Let me open on an aspartate. It sits on a strand in the middle of the site, carries a negative charge, and has greasy neighbors on either side. Any binder landing here has to satisfy that charge and cover the grease around it.

The target is an ATP-dependent zinc protease from a Thermoleophilia bacterium, or perhaps one domain of it. The binder is a nanobody. No experiment stands behind this talk: the structures are computed, and so is every gain or loss in binding.

The target's sequence: MVPPTPNELKVIGRVERVDFPRFGLLALEAKVDTGARTSSIHCTDVRVEAESEDGTSDISFTLLDPEHPDYNGRRFRARRVATRTVRSSNGEVQERHVIAADVVIAGRTIRTKFNLADREAMSYPVLLGRRLLRGNFLVDVSRTRVGDSLDEEE
The nanobody we start from: QVQLVESGGGLVQAGGSLRLSCAASGFTSSISIAGWYRQAPGKEREFVAAIVWGDGSTYYADSVKGRFTISRDNAKNTVYLQMNSLKPEDTAVYYCAVRDYSLKYGSGGKVYWGQGTQVTVSS

Predicted starting complex, target first:
Amino acid sequence: MVPPTPNELKVIGRVERVDFPRFGLLALEAKVDTGARTSSIHCTDVRVEAESEDGTSDISFTLLDPEHPDYNGRRFRARRVATRTVRSSNGEVQERHVIAADVVIAGRTIRTKFNLADREAMSYPVLLGRRLLRGNFLVDVSRTRVGDSLDEEE
Amino acid sequence: QVQLVESGGGLVQAGGSLRLSCAASGFTSSISIAGWYRQAPGKEREFVAAIVWGDGSTYYADSVKGRFTISRDNAKNTVYLQMNSLKPEDTAVYYCAVRDYSLKYGSGGKVYWGQGTQVTVSS
């Protein structure tokens, strides 16, 4: 198994807009979070469904929360690829379900893992962690939304 | 001013085909991603298909995989949805959505929506 050779690292800012095409969520605000290994997406009402025939579980969830402008109440189904135990800022221990999803950032499509962040107070619906950033992006913390300003040359 | 115009909708018998077009005009920059969404009466708008302009990646809702094909024409800033083997469940208003690249920091990345085109599949 040979990981793909990374192309040039693309510069992004500390906040970017990203797309989740399969979820129908476009231009969703995302914050770079170098304190997290794994990215997160805000969700509500996460439910574990019946175990699939290969021993893994499917989960269902609603993305975002009802107060978000792009919230549509639609339930999504995805394969749970992991569960992680995390400690919240108030010391509570939580289990977070992990899915794999395609995200488009600054014109690049990246398939990576996302924690489903249920019932957390998040100022940004998406957090971009080190796993996503490594090999793909350099972060210029003095800038925001660099990907929105890119034109592709012919 | 950016405008999206959908066309190609209509009435078709089950098993038939339609080709939807979404022509984007007024862009001063490139499209980043385009997609099709649909809304049946009394239901929420749902994802159908999307295409990433830069790398050509395509995505489909499970309900349409193998029947629908999204494609693009870069020169015309137009996205297409070829719909084959249509079912009565595909009846909906189909909306085109497009996100552009911005030419300036802080002003880009808007998502534009078309007015919709009706697709009606009779049994």

Residues are counted straight along each chain, not by an antibody numbering scheme. Our aspartate is the target's Asp19. In the starting model, the binder's Arg99, in CDR3, forms salt bridges with Asp19 and with Asp148, a helix residue. Ile33 in CDR1 covers Asp19, Pro21 and Leu26. Tyr59 in CDR2 leans on Pro21, Asp102 and Thr109, while Tyr101 in CDR3 reaches Leu150 on a loop. Each round changes three binder residues at once, always starting from the running best.

Round one brings Val52Ile + Tyr101Phe + Gly109Ile. Val52, in CDR2, rests against the target's Val104; Tyr101 covers Leu150; Gly109, in CDR3, lightly brushes Arg17, Ala27 and Asp148. Together, the changes are predicted to diminish binding, and the running best stays. The model finds no placement it trusts, so there are no new contacts to read. Isoleucine's bulk where glycine brushed the target may be a problem, but the round doesn't isolate it.

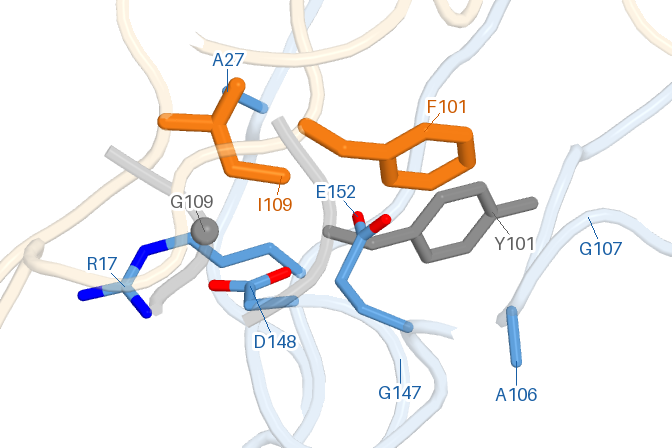
Tyr101Phe and Gly109Ile, with the old side chains in gray, the new ones in orange and target residues including Arg17, Ala27, Gly107 and Asp148 in blue. In every panel, a dashed line is a polar contact in that particular model; the text goes by what most predictions agree on, which may be fewer bonds.

The second round is Ile33Trp + Tyr101Val + Lys110Gln. Ile33 sits over Asp19, Pro21 and Leu26, Tyr101 again covers Leu150, and Lys110, in CDR3, has no steady contact. The modelled interface deteriorates, so none of the three is kept. Again the new pose is unreliable. Tryptophan is much larger than isoleucine and may not fit over those three residues, though valine at 101 also gives up an aromatic ring.

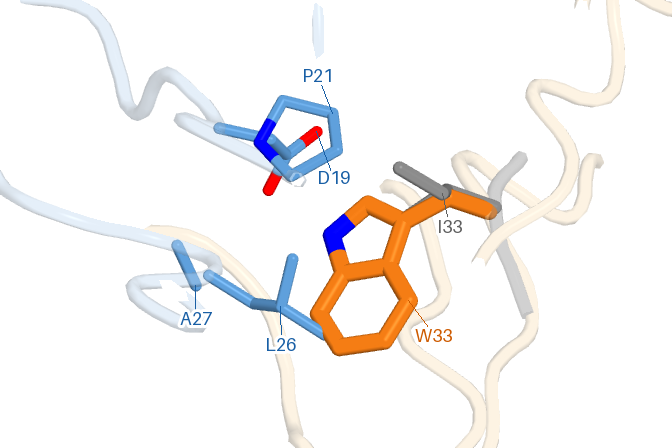
Ile33Trp laid onto the earlier design's pose, near the target's Asp19, Pro21, Leu26 and Ala27.

Next comes Tyr59Lys + Arg99Tyr + Ser102His. Tyr59 touches Pro21, Asp102 and Thr109. Arg99 lies along Arg17, Asp19 and Ala27 and makes the two salt bridges. Ser102, in CDR3, shares a backbone-to-backbone hydrogen bond with Asp148. This is a predicted loss, and the starting design remains the running best. The model can't place the variant with confidence. A neutral tyrosine at 99 cannot pair with the two aspartates, which is probably part of the cost.

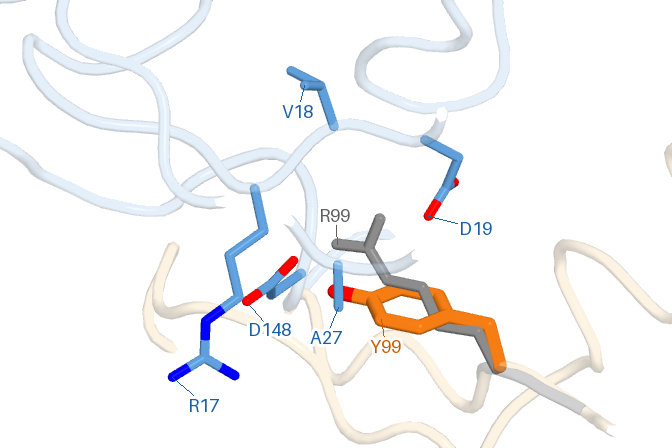
Arg99Tyr laid onto the earlier design's pose, with the target's Arg17, Val18, Asp19, Ala27 and Asp148.

Round four: Ser57Thr + Tyr101Met + Gly109Asn. Ser57, in CDR2, grazes Thr109; Tyr101 and Gly109 have the contacts we've already met, with Leu150 and with Arg17, Ala27 and Asp148. The trio is predicted to weaken binding, and the running best is unchanged. No dependable pose emerges, so the contacts leave the result unexplained. Methionine is nonpolar and flexible, but it lacks tyrosine's ring, and that may matter beside Leu150.

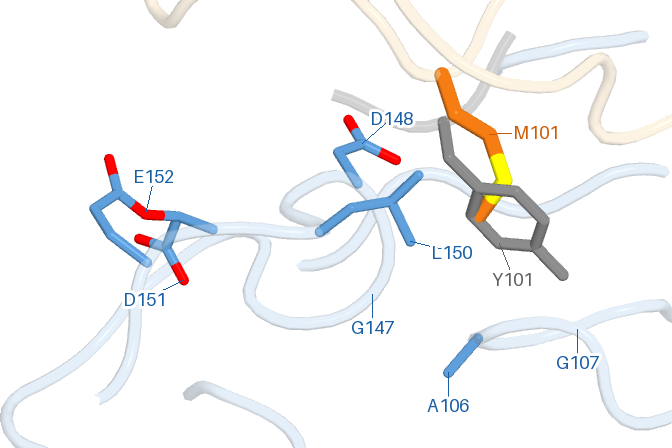
Tyr101Met, with target residues including Ala106, Gly107, Asp148, Leu150 and Glu152.

Round five makes the changes Ser29Thr + Tyr59Asn + Arg99Leu. Ser29, in CDR1, touches nothing steadily. Tyr59 has its contacts with Pro21, Asp102 and Thr109, and Arg99 its two salt bridges. Binding is predicted to be impaired, and all three changes are dropped. The new placement is too uncertain to interpret. Leucine can cover a greasy surface but cannot answer a negative charge, so the loss of arginine is a reasonable suspect, alongside the loss of tyrosine's ring at 59.

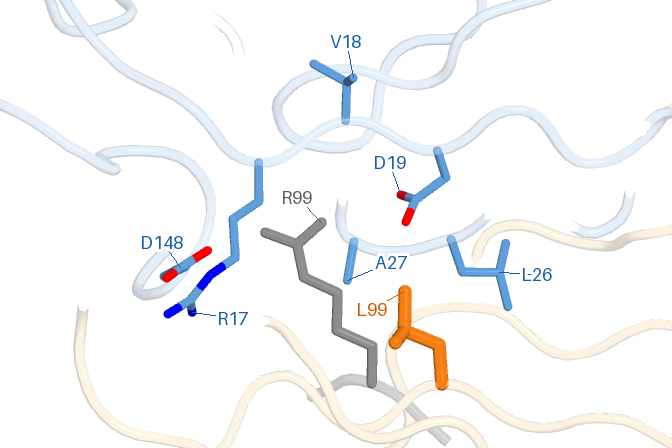
Arg99Leu, with the target's Arg17, Val18, Asp19, Leu26, Ala27 and Asp148.

In round six, the set is Asp55Ser + Arg99Lys + Leu103Ile. Asp55, in CDR2, hydrogen-bonds to Thr109; Arg99 is the salt-bridging arginine; Leu103, in CDR3, brushes Asp148. The model expects weaker binding, and the running best holds. There is no firm pose here either. Lysine keeps the positive charge, so charge alone cannot explain this result, and the contacts don't say which of the three changes is responsible.

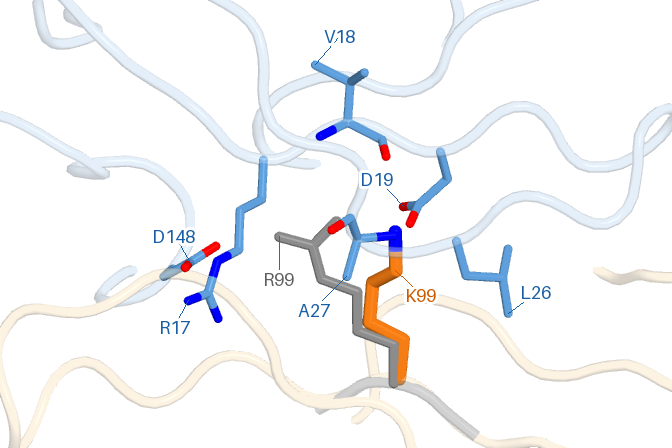
Arg99Lys laid onto the earlier design's pose, with the target's Arg17, Asp19, Leu26, Ala27 and Asp148 among the residues drawn.

Round seven combines Asp55Gln + Gly108Asn + Gly109Tyr. Asp55 has its hydrogen bond to Thr109. Gly108, in CDR3, uses its backbone to hydrogen-bond to Arg17, and its neighbor Gly109 brushes Arg17, Ala27 and Asp148. The modelled interface gets worse, and the design we started from is still the one to beat. The pose can't be trusted. Giving side chains to two adjacent glycines may disturb a loop that lies close to the target, but that remains a guess.

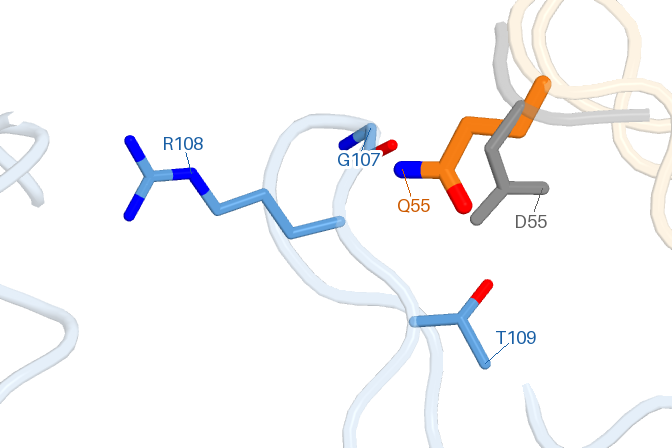
Asp55Gln laid onto the earlier design's pose, near the target's Gly107, Arg108 and Thr109.

Round eight is Asp100Asn + Tyr101Arg + Leu103Ser, all in CDR3. Asp100 has no steady contact, Tyr101 covers Leu150, and Leu103 brushes Asp148. This round is predicted to boost binding by a wide margin, and all three changes are carried forward. Arg101 now hydrogen-bonds to the backbone of Gly147 and Ser149, lies against Asp148 and Leu150, and forms a salt bridge with Glu154. Ser103 only grazes Leu150, and Asn100 touches nothing steadily. A positive charge probably suits this acidic stretch, though the three changes came together.

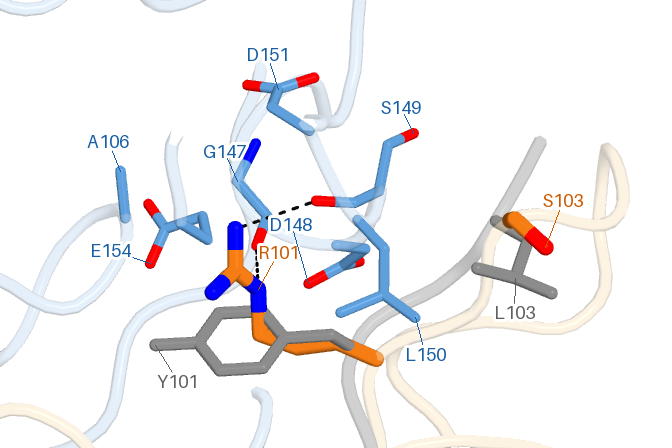
Tyr101Arg and Leu103Ser, with target residues including Asp148, Ser149, Leu150 and Glu154.

From that new running best, round nine takes Thr28Ile + Trp53Leu + Arg101Tyr. Thr28, in CDR1, and Trp53, in CDR2, make no steady contact; Arg101 has the rich set just described. The prediction is a further gain, and the trio is kept, returning tyrosine to position 101. The pose shifts. Tyr101 now rests on Gly107, while the backbone hydrogen bonds from Ser102 to Asp148 and from Gly108 to Arg17 disappear. Contacts are lost, yet the prediction improves, and the contacts don't explain why. Evidently, charge isn't the only thing that can work at 101.

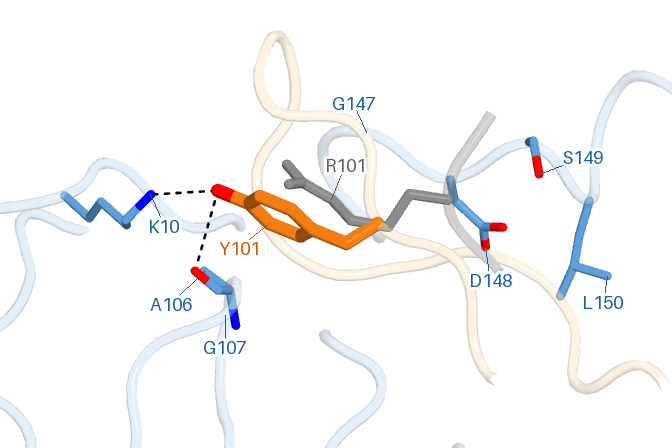
Arg101Tyr, with target residues including Lys10, Gly107, Asp148, Ser149 and Leu150.

Round ten: Ile33Leu + Gly106Arg + Tyr112His. Ile33 covers Asp19, Pro21 and Leu26, while Gly106 and Tyr112, both in CDR3, have no steady contact. Binding is predicted to weaken severely, so the running best stays put. Leu33 keeps Asp19 and Leu26 but loses Pro21. Arg106 comes close to the target's Arg143, and two positive charges repel, which is a plausible contributor. The pose shifts too: Phe47 gains Pro21 and Arg22, the backbone of Tyr60 gains a hydrogen bond to Arg22, and Arg99 no longer rests on Arg17.

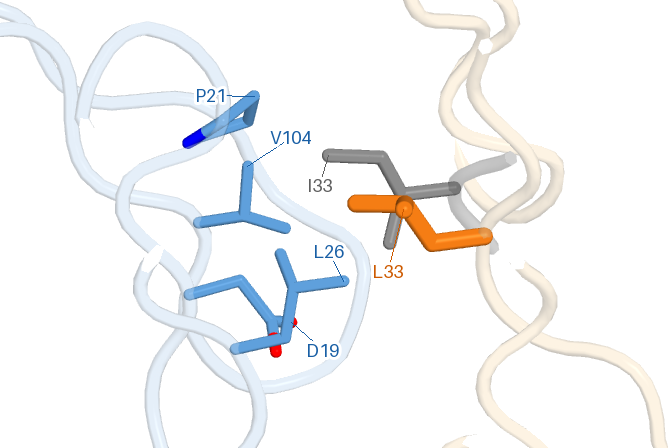
Ile33Leu, with the target's Asp19, Pro21, Leu26 and Val104.

Round eleven offers Ser32Asp + Tyr59Trp + Lys110Pro. Ser32, in CDR1, skims Asp19. Tyr59 now leans on Pro21, Arg22 and Asp102, and hydrogen-bonds to Asp102. Lys110 is still without a steady contact. A large predicted loss follows, and nothing is carried forward. The model offers no reliable pose. An aspartate at 32 would bring a second negative charge toward Asp19, which likely hurts, but the other two changes can't be cleared.

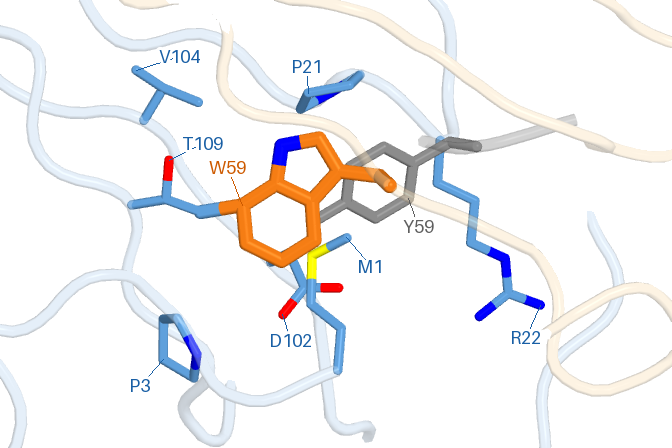
Tyr59Trp, with target residues including Pro21, Arg22, Asp102, Val104 and Thr109.

Round twelve consists of Leu53Trp + Asn100Asp + Ser107Arg. None of the old residues, one in CDR2 and two in CDR3, has a steady contact with the target. The modelled interface deteriorates badly, and the running best keeps Leu53, Asn100 and Ser107. The new side chains don't settle on the target either. Elsewhere, Phe47 gains Pro21 and Arg22, while Tyr37 loses its hydrogen bond to the backbone of Gly24 and Tyr59 loses the one to Asp102. Those lost polar contacts may contribute, but no single change can be blamed.

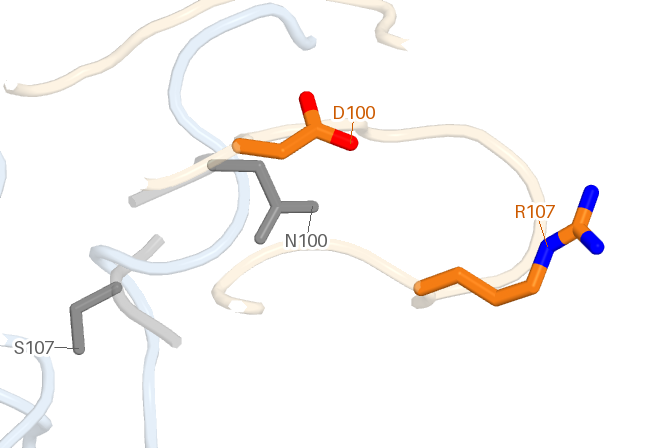
Ser107Arg and Asn100Asp, with the old binder laid onto the new pose and no target residue close enough to be drawn.

Round thirteen: Asp55Glu + Arg99Glu + Gly108Leu. Asp55 hydrogen-bonds to Thr109. Arg99 hydrogen-bonds to the backbone of Arg17, rests on Arg17, Asp19 and Ala27, and pairs with Asp19. Gly108 brushes Arg17 and Asp148. The combination is predicted to impair binding heavily, and it is set aside. No pose is trustworthy. Glutamate reverses the charge facing Asp19, so repulsion would replace attraction, a likely part of the drop.

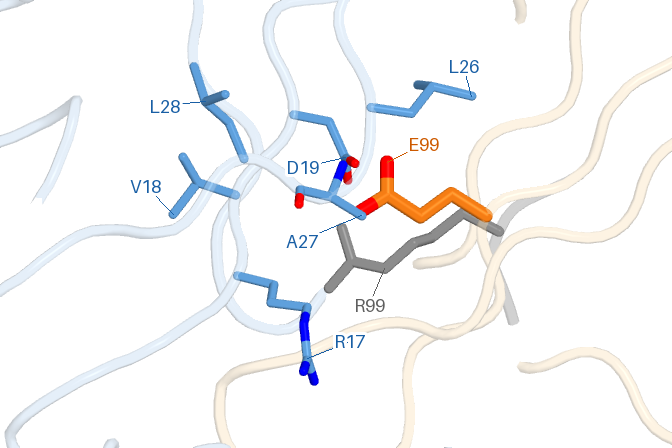
Arg99Glu laid onto the earlier design's pose, with target residues including Arg17, Asp19, Leu26 and Ala27.

Round fourteen takes Ile31Phe + Ile33Val + Tyr105Gly. Ile31, in CDR1, has no steady contact; Ile33 covers Asp19, Pro21 and Leu26; Tyr105, in CDR3, no longer touches the target. These changes are predicted to strengthen binding, and all three join the running best. Phe31 reaches Gly107 and Leu150, and Val33 meets Asp19, Leu26 and Val104. In a shifted pose, Phe47 gains Arg22 and Ala50 gains Pro21. The added nonpolar contact from Phe31 probably helps, although the round doesn't separate it from the rest.

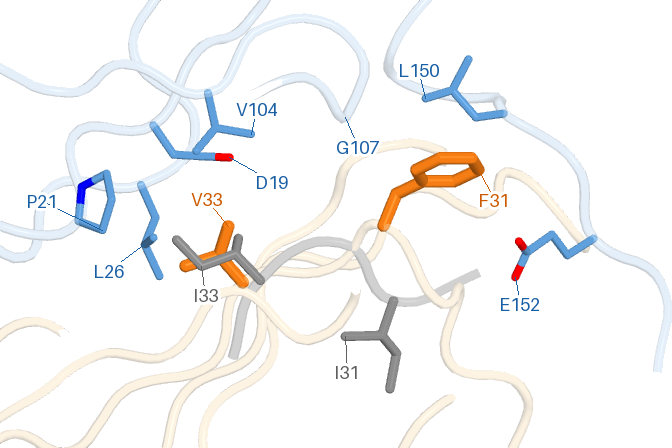
Ile33Val and Ile31Phe, with target residues including Asp19, Pro21, Leu26, Val104, Gly107 and Leu150.

In round fifteen we have Ser30Gly + Asp55Glu + Tyr59Phe. Ser30, in CDR1, grazes Glu152, and Asp55 now only skims Thr109. Tyr59 rests on Pro21, Arg22 and Asp102 and hydrogen-bonds to Asp102. Binding is predicted to diminish, and the running best stands. Glu55 actually gains hydrogen bonds to Thr109, to its backbone as well as its side chain. Phe59 keeps Pro21 and Asp102 and adds Thr109, but has no hydroxyl, so the bond to Asp102 is gone, a plausible cost. Around them, Tyr37 trades a hydrogen bond to Gly24's backbone for one to Pro21's, and Phe47 swaps Phe23 and Gly24 for Pro21.

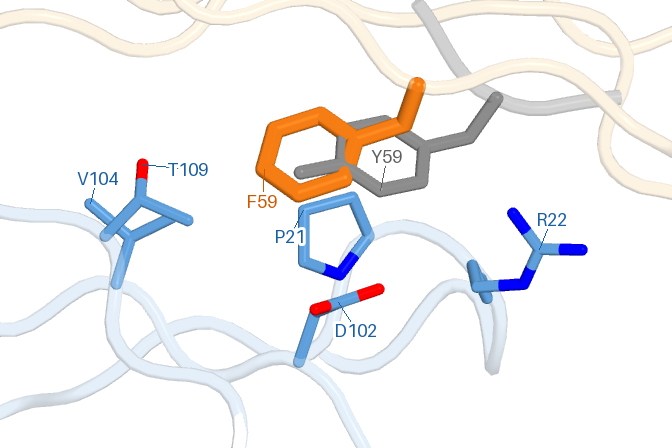
Tyr59Phe, with the target's Pro21, Arg22, Asp102, Val104 and Thr109.

Round sixteen is Phe31Ile + Val33Ile + Gly108Arg. Phe31 covers Gly107 and Leu150, Val33 covers Asp19, Leu26 and Val104, and Gly108 brushes Arg17 and Asp148. Predicted binding is essentially unchanged, so the running best isn't replaced. Ile31 keeps Leu150 but loses Gly107; Ile33 keeps Asp19 and Val104 but loses Leu26. Arg108 still only brushes the surface. Ser102 and Ser103 gain hydrogen bonds to Asp148 and Asp151, while Ala50 loses Pro21. Gains and losses may simply offset each other.

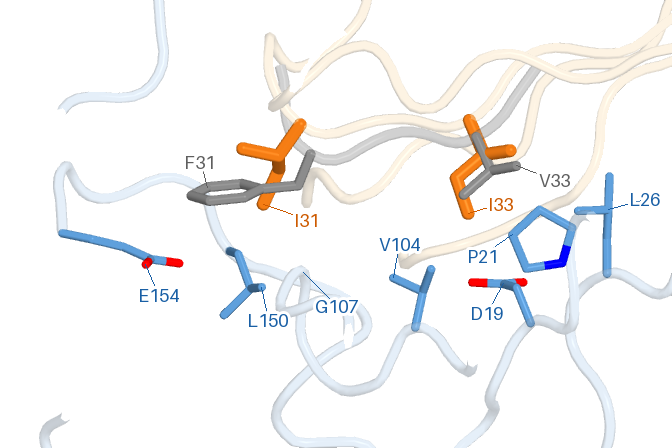
Val33Ile and Phe31Ile, with target residues including Asp19, Leu26, Val104, Gly107 and Leu150.

That was the last round. The overall best is the design from round fourteen, predicted to bind far more strongly than the start: QVQLVESGGGLVQAGGSLRLSCAASGFISSFSVAGWYRQAPGKEREFVAAIVLGDGSTYYADSVKGRFTISRDNAKNTVYLQMNSLKPEDTAVYYCAVRNYSSKGGSGGKVYWGQGTQVTVSS

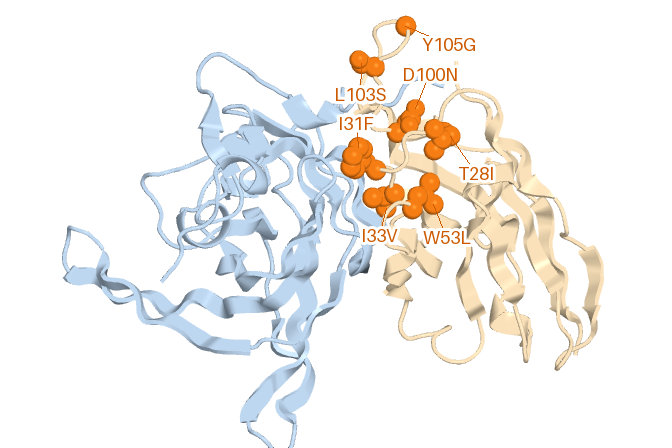
The whole final complex, with the target in pale blue, the binder in pale orange, and the side chains that differ from the start shown as orange spheres.

So what does this target want? Above all, the predictions favor an arginine at 99, facing Asp19 and Asp148. Tyrosine, leucine, lysine and glutamate all appear in losing rounds, always with company, and lysine's presence there suggests that charge alone may not be enough.

At 59, they favor tyrosine, which covers Pro21 and can hydrogen-bond to Asp102; lysine, asparagine, tryptophan and phenylalanine all sit in losing sets. At 33, a compact branched side chain looks best: valine and isoleucine both serve, while tryptophan and leucine come with losses. At 31, a nonpolar side chain reaching Leu150 seems welcome, whether phenylalanine or isoleucine.

Position 101 depends on its surroundings. Arginine arrives with one large gain and tyrosine with the next, while phenylalanine, valine and methionine appear only in losses, all from the starting design. Tyrosine in the final model touches Asp19, Ala106, Gly107 and Leu150.

The predictions also advise against negative charge near Asp19, extra positive charge near Arg143, and side chains at Gly109. Gly108 is less clear, since arginine there came with no net change. And residues without contacts still deserve care: Leu53 and Asn100 arrived in winning rounds, and reversing both, along with a third change, came with a large predicted loss.